Student: The target is a PH domain-containing protein from Lactobacillales.

Target sequence: MKKNAELPDFSNVKLTSGDQMSDFCTEFGLGNGTSKKWTLKHFTLLADNLSDGEHAIFCFVGLHNYISASKHDGNFAYAITNKRILMAQQKLIGNNVQSIMVNQINDVTKKTGMLMGTLTIDTLKETFNVGVDKQTVDRISSSLNEIIYDLKNNNGTTITAASHATDEIRKYKELLDDGIITQEDFDTKKKELLGL

Starting binder: DEEIEEILQDLRKLKEDYERKMKAARKFKKAILAKLKADPGSKKQQEKLAQLEEEMLAFKENYQLSKSRIERDLAKARARAAQ

Predicted complex (target, then binder):
């Protein structure tokens, strides 16, 4: 197939099943040399770990912790959702599912080689590399950066503000349960803290 | 039957993609070697060659692993269809 599928407008992408994510990778050539059966299996594992109200916006496959041909953890399924980056690999013994919340991501950079590209994802807890096809590394990097930027701006102003609001709501819920405030008081404060 | 055809299509696509990229890689390598023949001491071209060979090895390893997995899936699907 001649590669020339253009990526969609991300505001309209909501993938919630392994089938949808696998089809996304096939359509845009983001499977990193894996089969349809492979992507269906691994993205189904990834989709099973989505929380309520969570959906994937962009999906790809890449060599996790890539250093060289002989030093990497093999292909992982990756998805950036409306909350985090999820990454998954089905192993012979157990499964590996990891996530990094969007507010913990500092930077996504790239290095383009002659056949392969490398993404560097820098976070508060770790920095790791993902090995991908040269022809996809720019698209993956640009898409991740666009989506991360949009998510940080669309969540009110800062992730810190949302986290503070959540902590305050929990405190008021304890006051409600202890009988110190009424349900009406709690509902009013909750609306105020969520900007409603 | 339907499963077997899907697996065969995956194998064909994998092979076509691999052959296309290796053809491009060999063309790059030939160009680098020609420049090294003209200037054997070029550190720029020596570094390009080493990087290209490392990338070719990584791509070949990923291809061989993917091919083995698809071939195993094909064998399992054919065994199921023969029952």
């Amino acid at each position: 197939m001649k590669k020339n599928a253009e990526l969609p407008d991300f505001s309209n992408v909501k993938l919630t099943s392994g089938d949808q994510m696998s089809d996304f990778c096939t359509e845009f050539g983001l499977g990193n040399g894996t089969s349809k059966k492979w992507t269906l299996k691994h993205f189904t594992l990834l989709a099973d770990n989505l929380s309520d109200g969570e959906h994937a916006i962009f999906c790809f496959v890449g060599l996790h912790n890539y250093i060289s041909a002989s030093k990497h953890d093999g292909n992982f399924a990756y998805a950036i959702t409306n909350k985090r980056i999820l990454m998954a690999q089905q192993k012979l013994i157990g499964n590996n599912v990891q996530s990094i919340m969007v507010n913990q991501i500092n930077d996504v950079t790239k290095k383009t080689g002659m056949l392969m590209g490398t993404l560097t994802i820098d976070t508060l807890k770790e920095t790791f590399n993902v090995g991908v096809d040269k022809q996809t590394v720019d698209r993956i990097s640009s898409s991740l950066n666009e989506i991360i930027y949009d998510l940080k701006n669309n969540n009110g102003t800062t992730i810190t503000a949302a986290s503070h609001a959540t902590d305050e709501i929990r405190k008021y819920k304890e006051l409600l349960d202890d009988g110190i405030i009424t349900q009406e008081d709690f509902d009013t404060k909750k609306k105020e803290l969520l900007g409603l | 039957d339907e499963e077997i055809e899907e697996i065969l299509q995956d194998l064909r696509k994998l092979k076509e993609d691999y052959e296309r990229k290796m053809k491009a890689a060999r063309k790059f390598k030939k160009a680098i070697l020609a420049k090294l023949k003209a200037d054997p001491g070029s550190k720029k071209q020596q570094e390009k060659l080493a990087q290209l060979e490392e990338e070719m090895l990584a791509f070949k390893e990923n291809y061989q692993l993917s091919k083995s997995r698809i071939e195993r899936d094909l064998a399992k699907a054919r065994a199921r269809a023969a029952q």

Tutor: All structures and binding effects here are predicted by computation, not measured in a laboratory.

Student: What happens with Ala25 to Leu in the binder's first helix and Asp73 to Leu in its second?

Tutor: The pair is predicted to be strongly deleterious. Ala25 originally rests against target Leu115, and Asp73 against target Lys37. The mutant cannot be placed reliably, so its contacts are unknown. Crowding at 25 or losing a negative charge beside the lysine could be responsible. The start remains the running best.

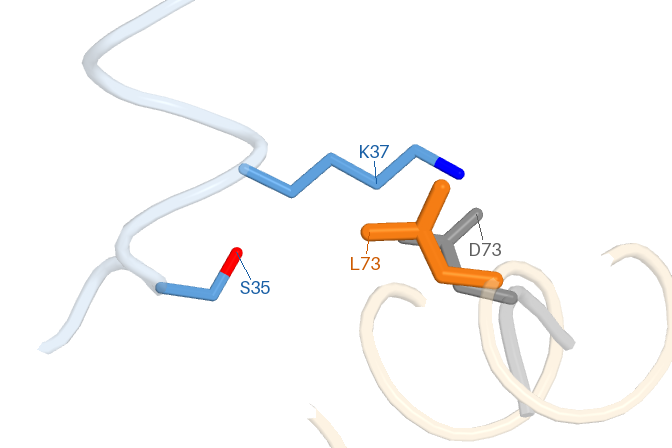
Asp73 to Leu, overlaid on the earlier pose, with the old side chain gray, the new one orange, and target Ser35 and Lys37 blue. Each close-up shows one of several predicted models, with close polar atoms joined by dashes; the discussion ignores those that don't recur across predictions.

Student: And Glu61 to Leu, in the second helix?

Tutor: Predicted affinity is much higher, and this design becomes the running best. Glutamate only grazes target Ala69, whereas leucine packs against it, plausibly because a nonpolar side chain suits alanine's methyl group. Elsewhere, binder Asp10 gains hydrogen bonds to target Ser35 and the Lys37 backbone, and binder Lys48 meets target Met114, though some other packing is lost.

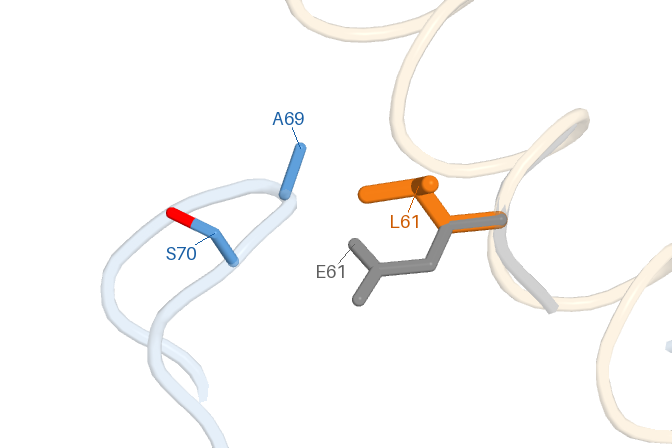
Glu61 to Leu beside target Ala69 and Ser70, with the old binder overlaid on the new pose.

Student: What about Lys21 to His in the first helix, with Glu54 to Val in the second?

Tutor: That design scores far below the running best. Lys21 forms a salt bridge with target Asp133, and Glu54 hydrogen-bonds to the backbone of target Ala69. No dependable pose emerges for the mutant. Histidine is shorter and mostly uncharged, and valine's side chain cannot hydrogen-bond, so either mutation might be costly.

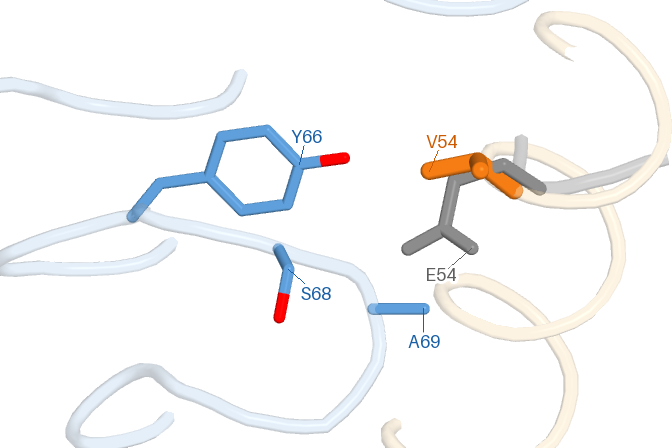
Glu54 to Val near target Tyr66, Ser68 and Ala69.

Student: How does Leu57 to His fare, in the second helix?

Tutor: It is predicted to be highly deleterious. Leu57 lies against target Ala69, and with histidine the binder's placement becomes uncertain. A rigid, polar ring probably suits this small nonpolar contact poorly.

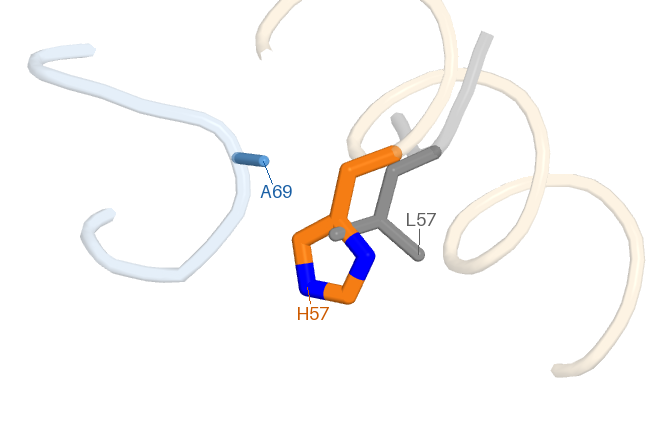
Leu57 to His beside target Ala69.

Student: Suppose the second helix takes Lys48 to Arg and Leu61 to Ala?

Tutor: Predicted affinity is much lower. Lys48 packs against target Met114 and Leu61 against target Ala69, but their replacements hardly reach those partners. Binder Asp10 also loses hydrogen bonds to the target. Alanine may be too short at 61, although its effect cannot be separated from arginine's.

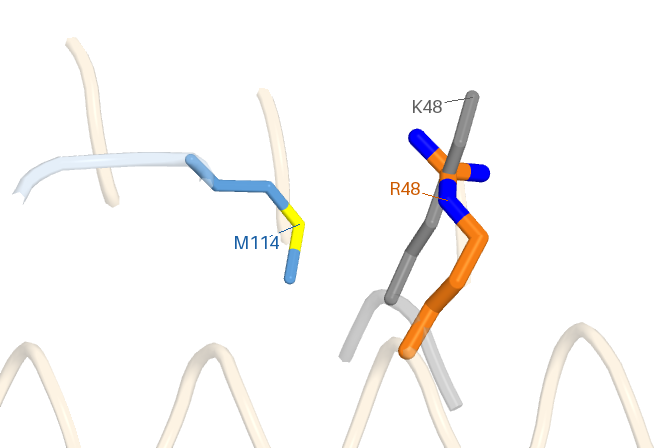
Lys48 to Arg beside target Met114.

Student: What of Asp10 to Ser in the first helix, plus Phe59 to Ile in the second?

Tutor: Together they are predicted to be neutral, and neither is kept. Asp10 hydrogen-bonds to target Ser35 and the backbone of Lys36 and Lys37, while serine finds no lasting contact. Isoleucine covers target Leu115 and Met116, as phenylalanine does. Both mutations may matter little, or their effects may cancel.

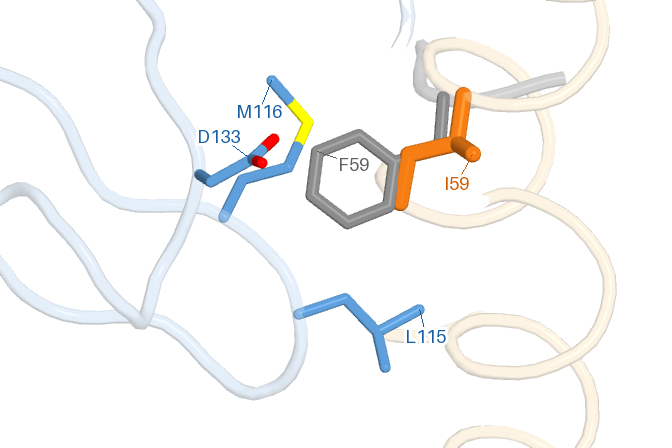
Phe59 to Ile near target Leu115, Met116 and Asp133.

Student: And Leu14 to His in the first helix, with Arg72 to Val in the second?

Tutor: This design scores below the running best. Leu14 only brushes target Gly33 and Ser35, whereas histidine hydrogen-bonds to the Gly33 backbone. Valine retains arginine's contact with target Leu92. However, binder Asp10 and Lys48 lose packing, which may outweigh the new bond. Neither mutation can be blamed alone.

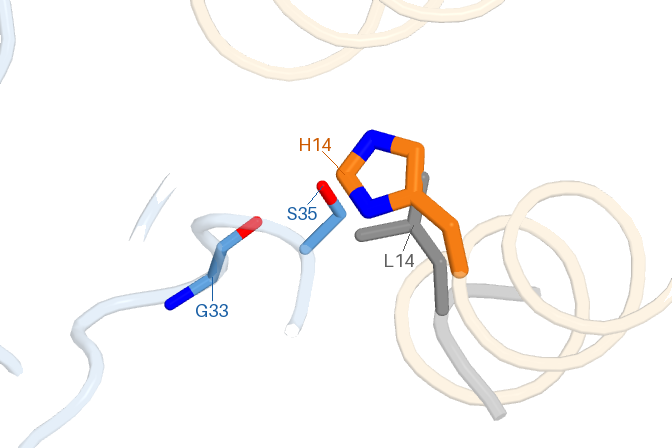
Leu14 to His near target Gly33 and Ser35.

Student: What does Asp10 to Gln do by itself?

Tutor: Predicted affinity is far lower. Glutamine only skims target Ser35, Lys36 and Lys37, where aspartate makes hydrogen bonds, and binder Asp73 loses its bond to target Trp38. A short, negative side chain plausibly suits this lysine-bearing start of a helix. Since serine is tolerated alongside Ile59, glutamine's length may matter as well as the lost bonds.

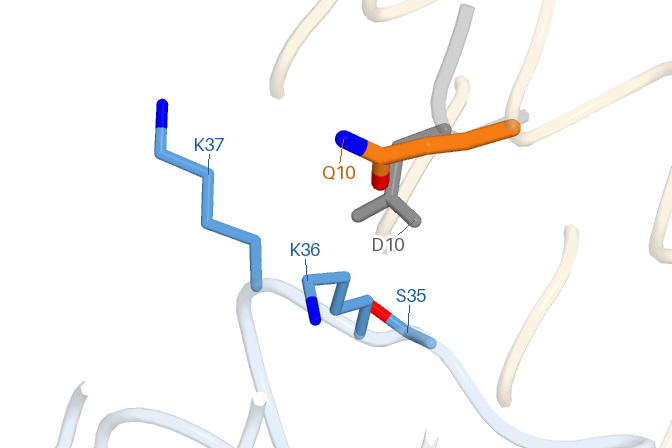
Asp10 to Gln beside target Ser35, Lys36 and Lys37.

Student: How about Glu55 to Phe, in the second helix?

Tutor: The mutation is predicted to be strongly deleterious. Glu55 nestles against the target from Gly113 to Met116, hydrogen-bonding to the backbone of Met114, Leu115 and Met116. Phenylalanine yields no trustworthy pose. Despite its greasy side chains, this stretch seems to need a partner for its polar backbone, which a phenyl ring cannot provide.

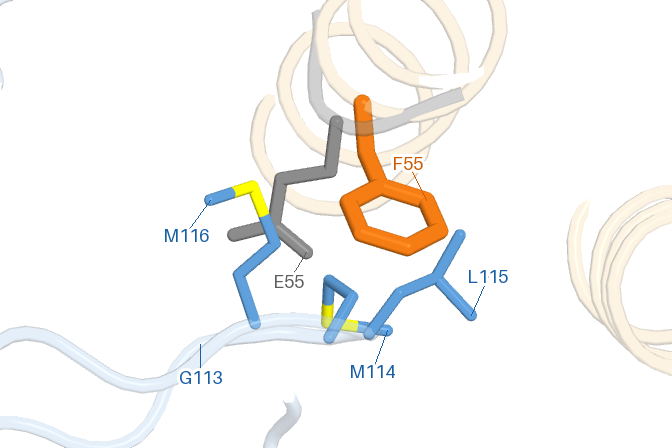
Glu55 to Phe, overlaid on the earlier pose, with target Gly113, Met114, Leu115 and Met116.

Student: Then Phe28 to Val in the first helix, together with Glu54 to Leu?

Tutor: The pair scores far below the running best. Phe28 leans on target Met114, while the smaller valine has no stable contact. Leu54 gives up glutamate's hydrogen bond to the target Ala69 backbone and scarcely meets that residue. Both designs with a nonpolar residue at 54 fare badly, suggesting the bond matters, but each carries another mutation.

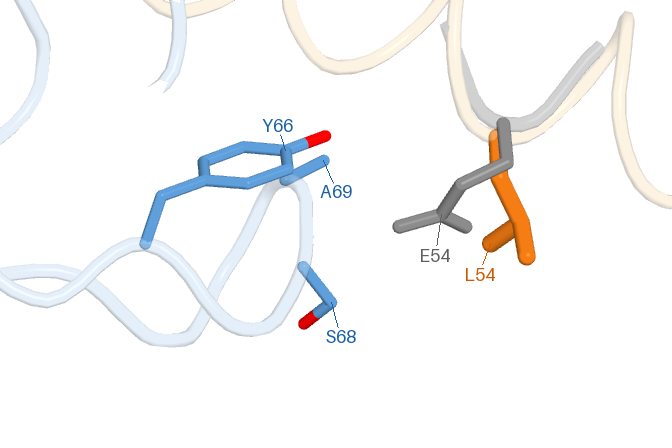
Glu54 to Leu near target Tyr66, Ser68 and Ala69.

Student: What follows from Ala58 to Met, in the second helix?

Tutor: Much lower predicted affinity. Alanine touches target Ala69, and methionine reaches target Leu63 and Met116 as well, so the contacts alone do not explain the drop. Perhaps the space is too tight to hold a long side chain without strain.

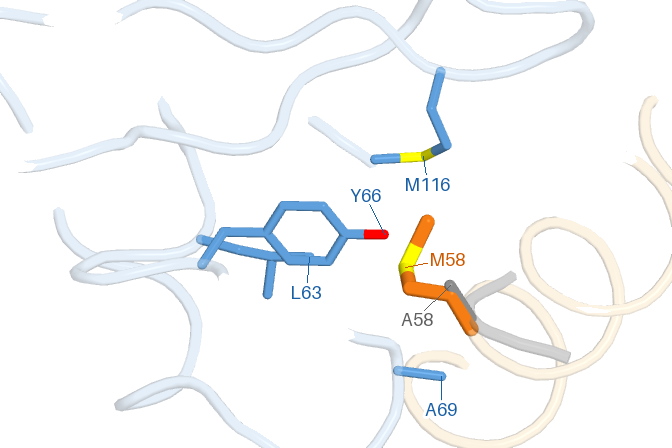
Ala58 to Met among target Leu63, Tyr66, Ala69 and Met116.

Student: And Phe59 to Ile with Ile70 to Thr, both in the second helix?

Tutor: This combination is predicted to be beneficial and becomes the running best, retaining Leu61. Ile59 preserves the packing against target Leu115 and Met116, while Thr70 largely lets go of target Ser35, which Ile70 contacts. Binder Leu14 now packs against that serine, and binder Glu3 gains a salt bridge with target Lys37, although binder Asp10 loses its bond to the serine. The gain may reflect a small resettling of the interface, and neither mutation earns the credit alone.

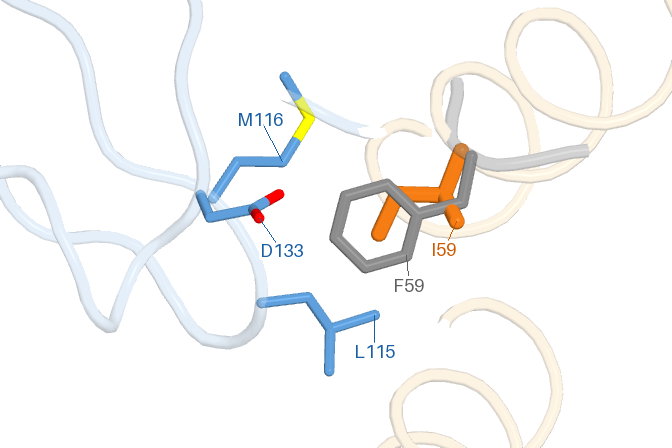
Phe59 to Ile with target Leu115, Met116 and Asp133.

Student: What about Asn62 to Thr, also in the second helix?

Tutor: Predicted affinity is about the same, so Asn62 stays. Asparagine hydrogen-bonds to target Asn75 and the backbone of target Asn32, whereas threonine sits against target Gly33. Those bonds may do little more than repay the cost of displacing water.

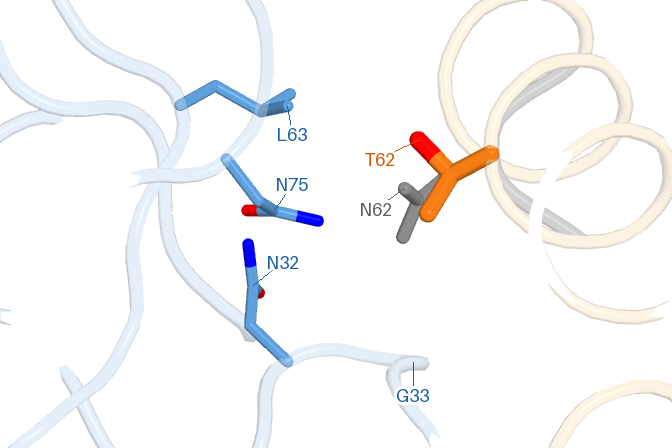
Asn62 to Thr near target Asn32, Gly33, Leu63 and Asn75.

Student: How do Leu14 to Tyr and Lys48 to Gln compare?

Tutor: They score below the running best. Leu14 packs against target Thr34 and Ser35; tyrosine keeps the serine contact and hydrogen-bonds to the target Lys36 backbone. Position 48 hardly meets target Met114 either way. Binder Ser66 and Asp73 gain polar contacts, but binder Glu3 and Asp10 lose theirs with target Lys37. As with histidine, a ring at 14 may displace its neighbors, though neither is seen in isolation.

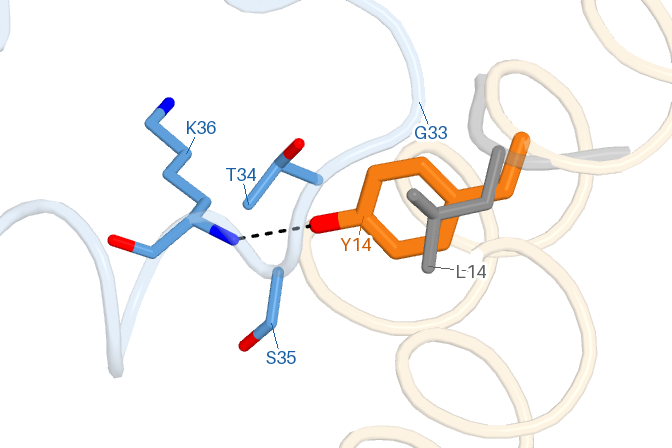
Leu14 to Tyr beside target Gly33, Thr34, Ser35 and Lys36.

Student: And Leu57 to Ile?

Tutor: It is predicted to be neutral, and leucine stays. Both side chains rest on target Ala69, although binder Glu55 loses its bond to the target Met116 backbone. Set beside the histidine result, this suggests that position 57 favors an aliphatic side chain, with some freedom in branching.

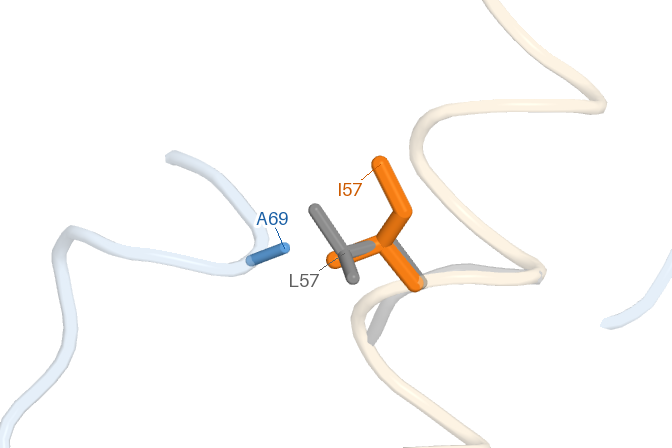
Leu57 to Ile beside target Ala69.

Student: What happens with Phe28 to Ile and Asp73 to Trp?

Tutor: The design scores about level with the running best and is not carried forward. Ile28 keeps phenylalanine's contact with target Met114 but loses target Leu115. Trp73 keeps aspartate's contact with target Lys37 and adds target Trp38. A loss may offset a gain, or both positions may be tolerant.

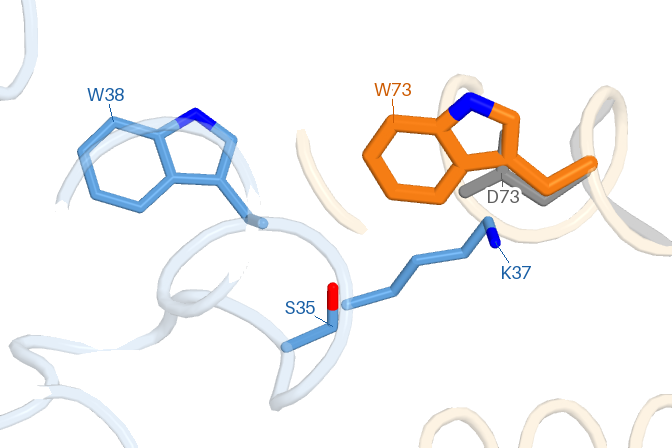
Asp73 to Trp near target Ser35, Lys37 and Trp38.

Student: Which design is best overall?

Tutor: The one carrying Glu61 to Leu, Phe59 to Ile and Ile70 to Thr. Its predicted affinity is much higher than the start's, and its interface is modelled with confidence.

Its sequence: DEEIEEILQDLRKLKEDYERKMKAARKFKKAILAKLKADPGSKKQQEKLAQLEEEMLAIKLNYQLSKSRTERDLAKARARAAQ

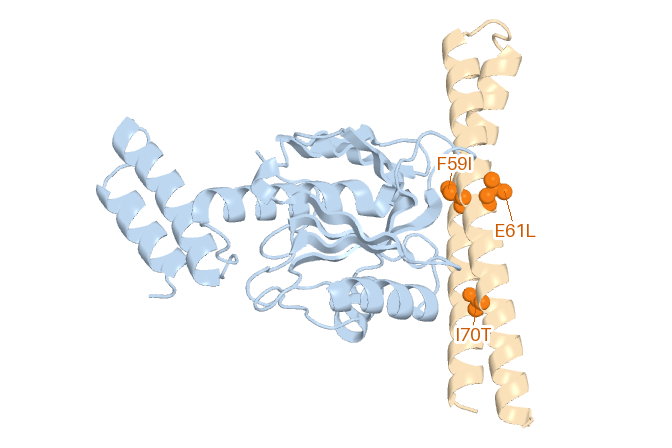
The whole final complex, with the target pale blue, the binder pale orange, and side chains that differ from the start as orange spheres.

Student: So what does this target want from a binder?

Tutor: The predictions favor aliphatic side chains at binder positions 57 and 61 around target Ala69, with a small residue at 58. They favor Glu55 for bonding to the target backbone from Met114 to Met116, and Asp10 over glutamine beside target Lys36 and Lys37. Single mutations support each of these choices.

With less certainty, paired mutations favor keeping binder Glu54 at the target Ala69 backbone, binder Lys21 opposite target Asp133, and binder Ala25, Phe28 and Ile59 against the target's nonpolar patch from Met114 to Met116, with Thr70 accompanying Ile59. Binder positions 62 and 73 appear more flexible.

The predictions argue against phenylalanine at 55, histidine at 57, methionine at 58 and possibly rings at 14. Extra contacts alone are no reason to expect higher affinity, because each side chain also has to fit its space and leave its neighbors' interactions in place.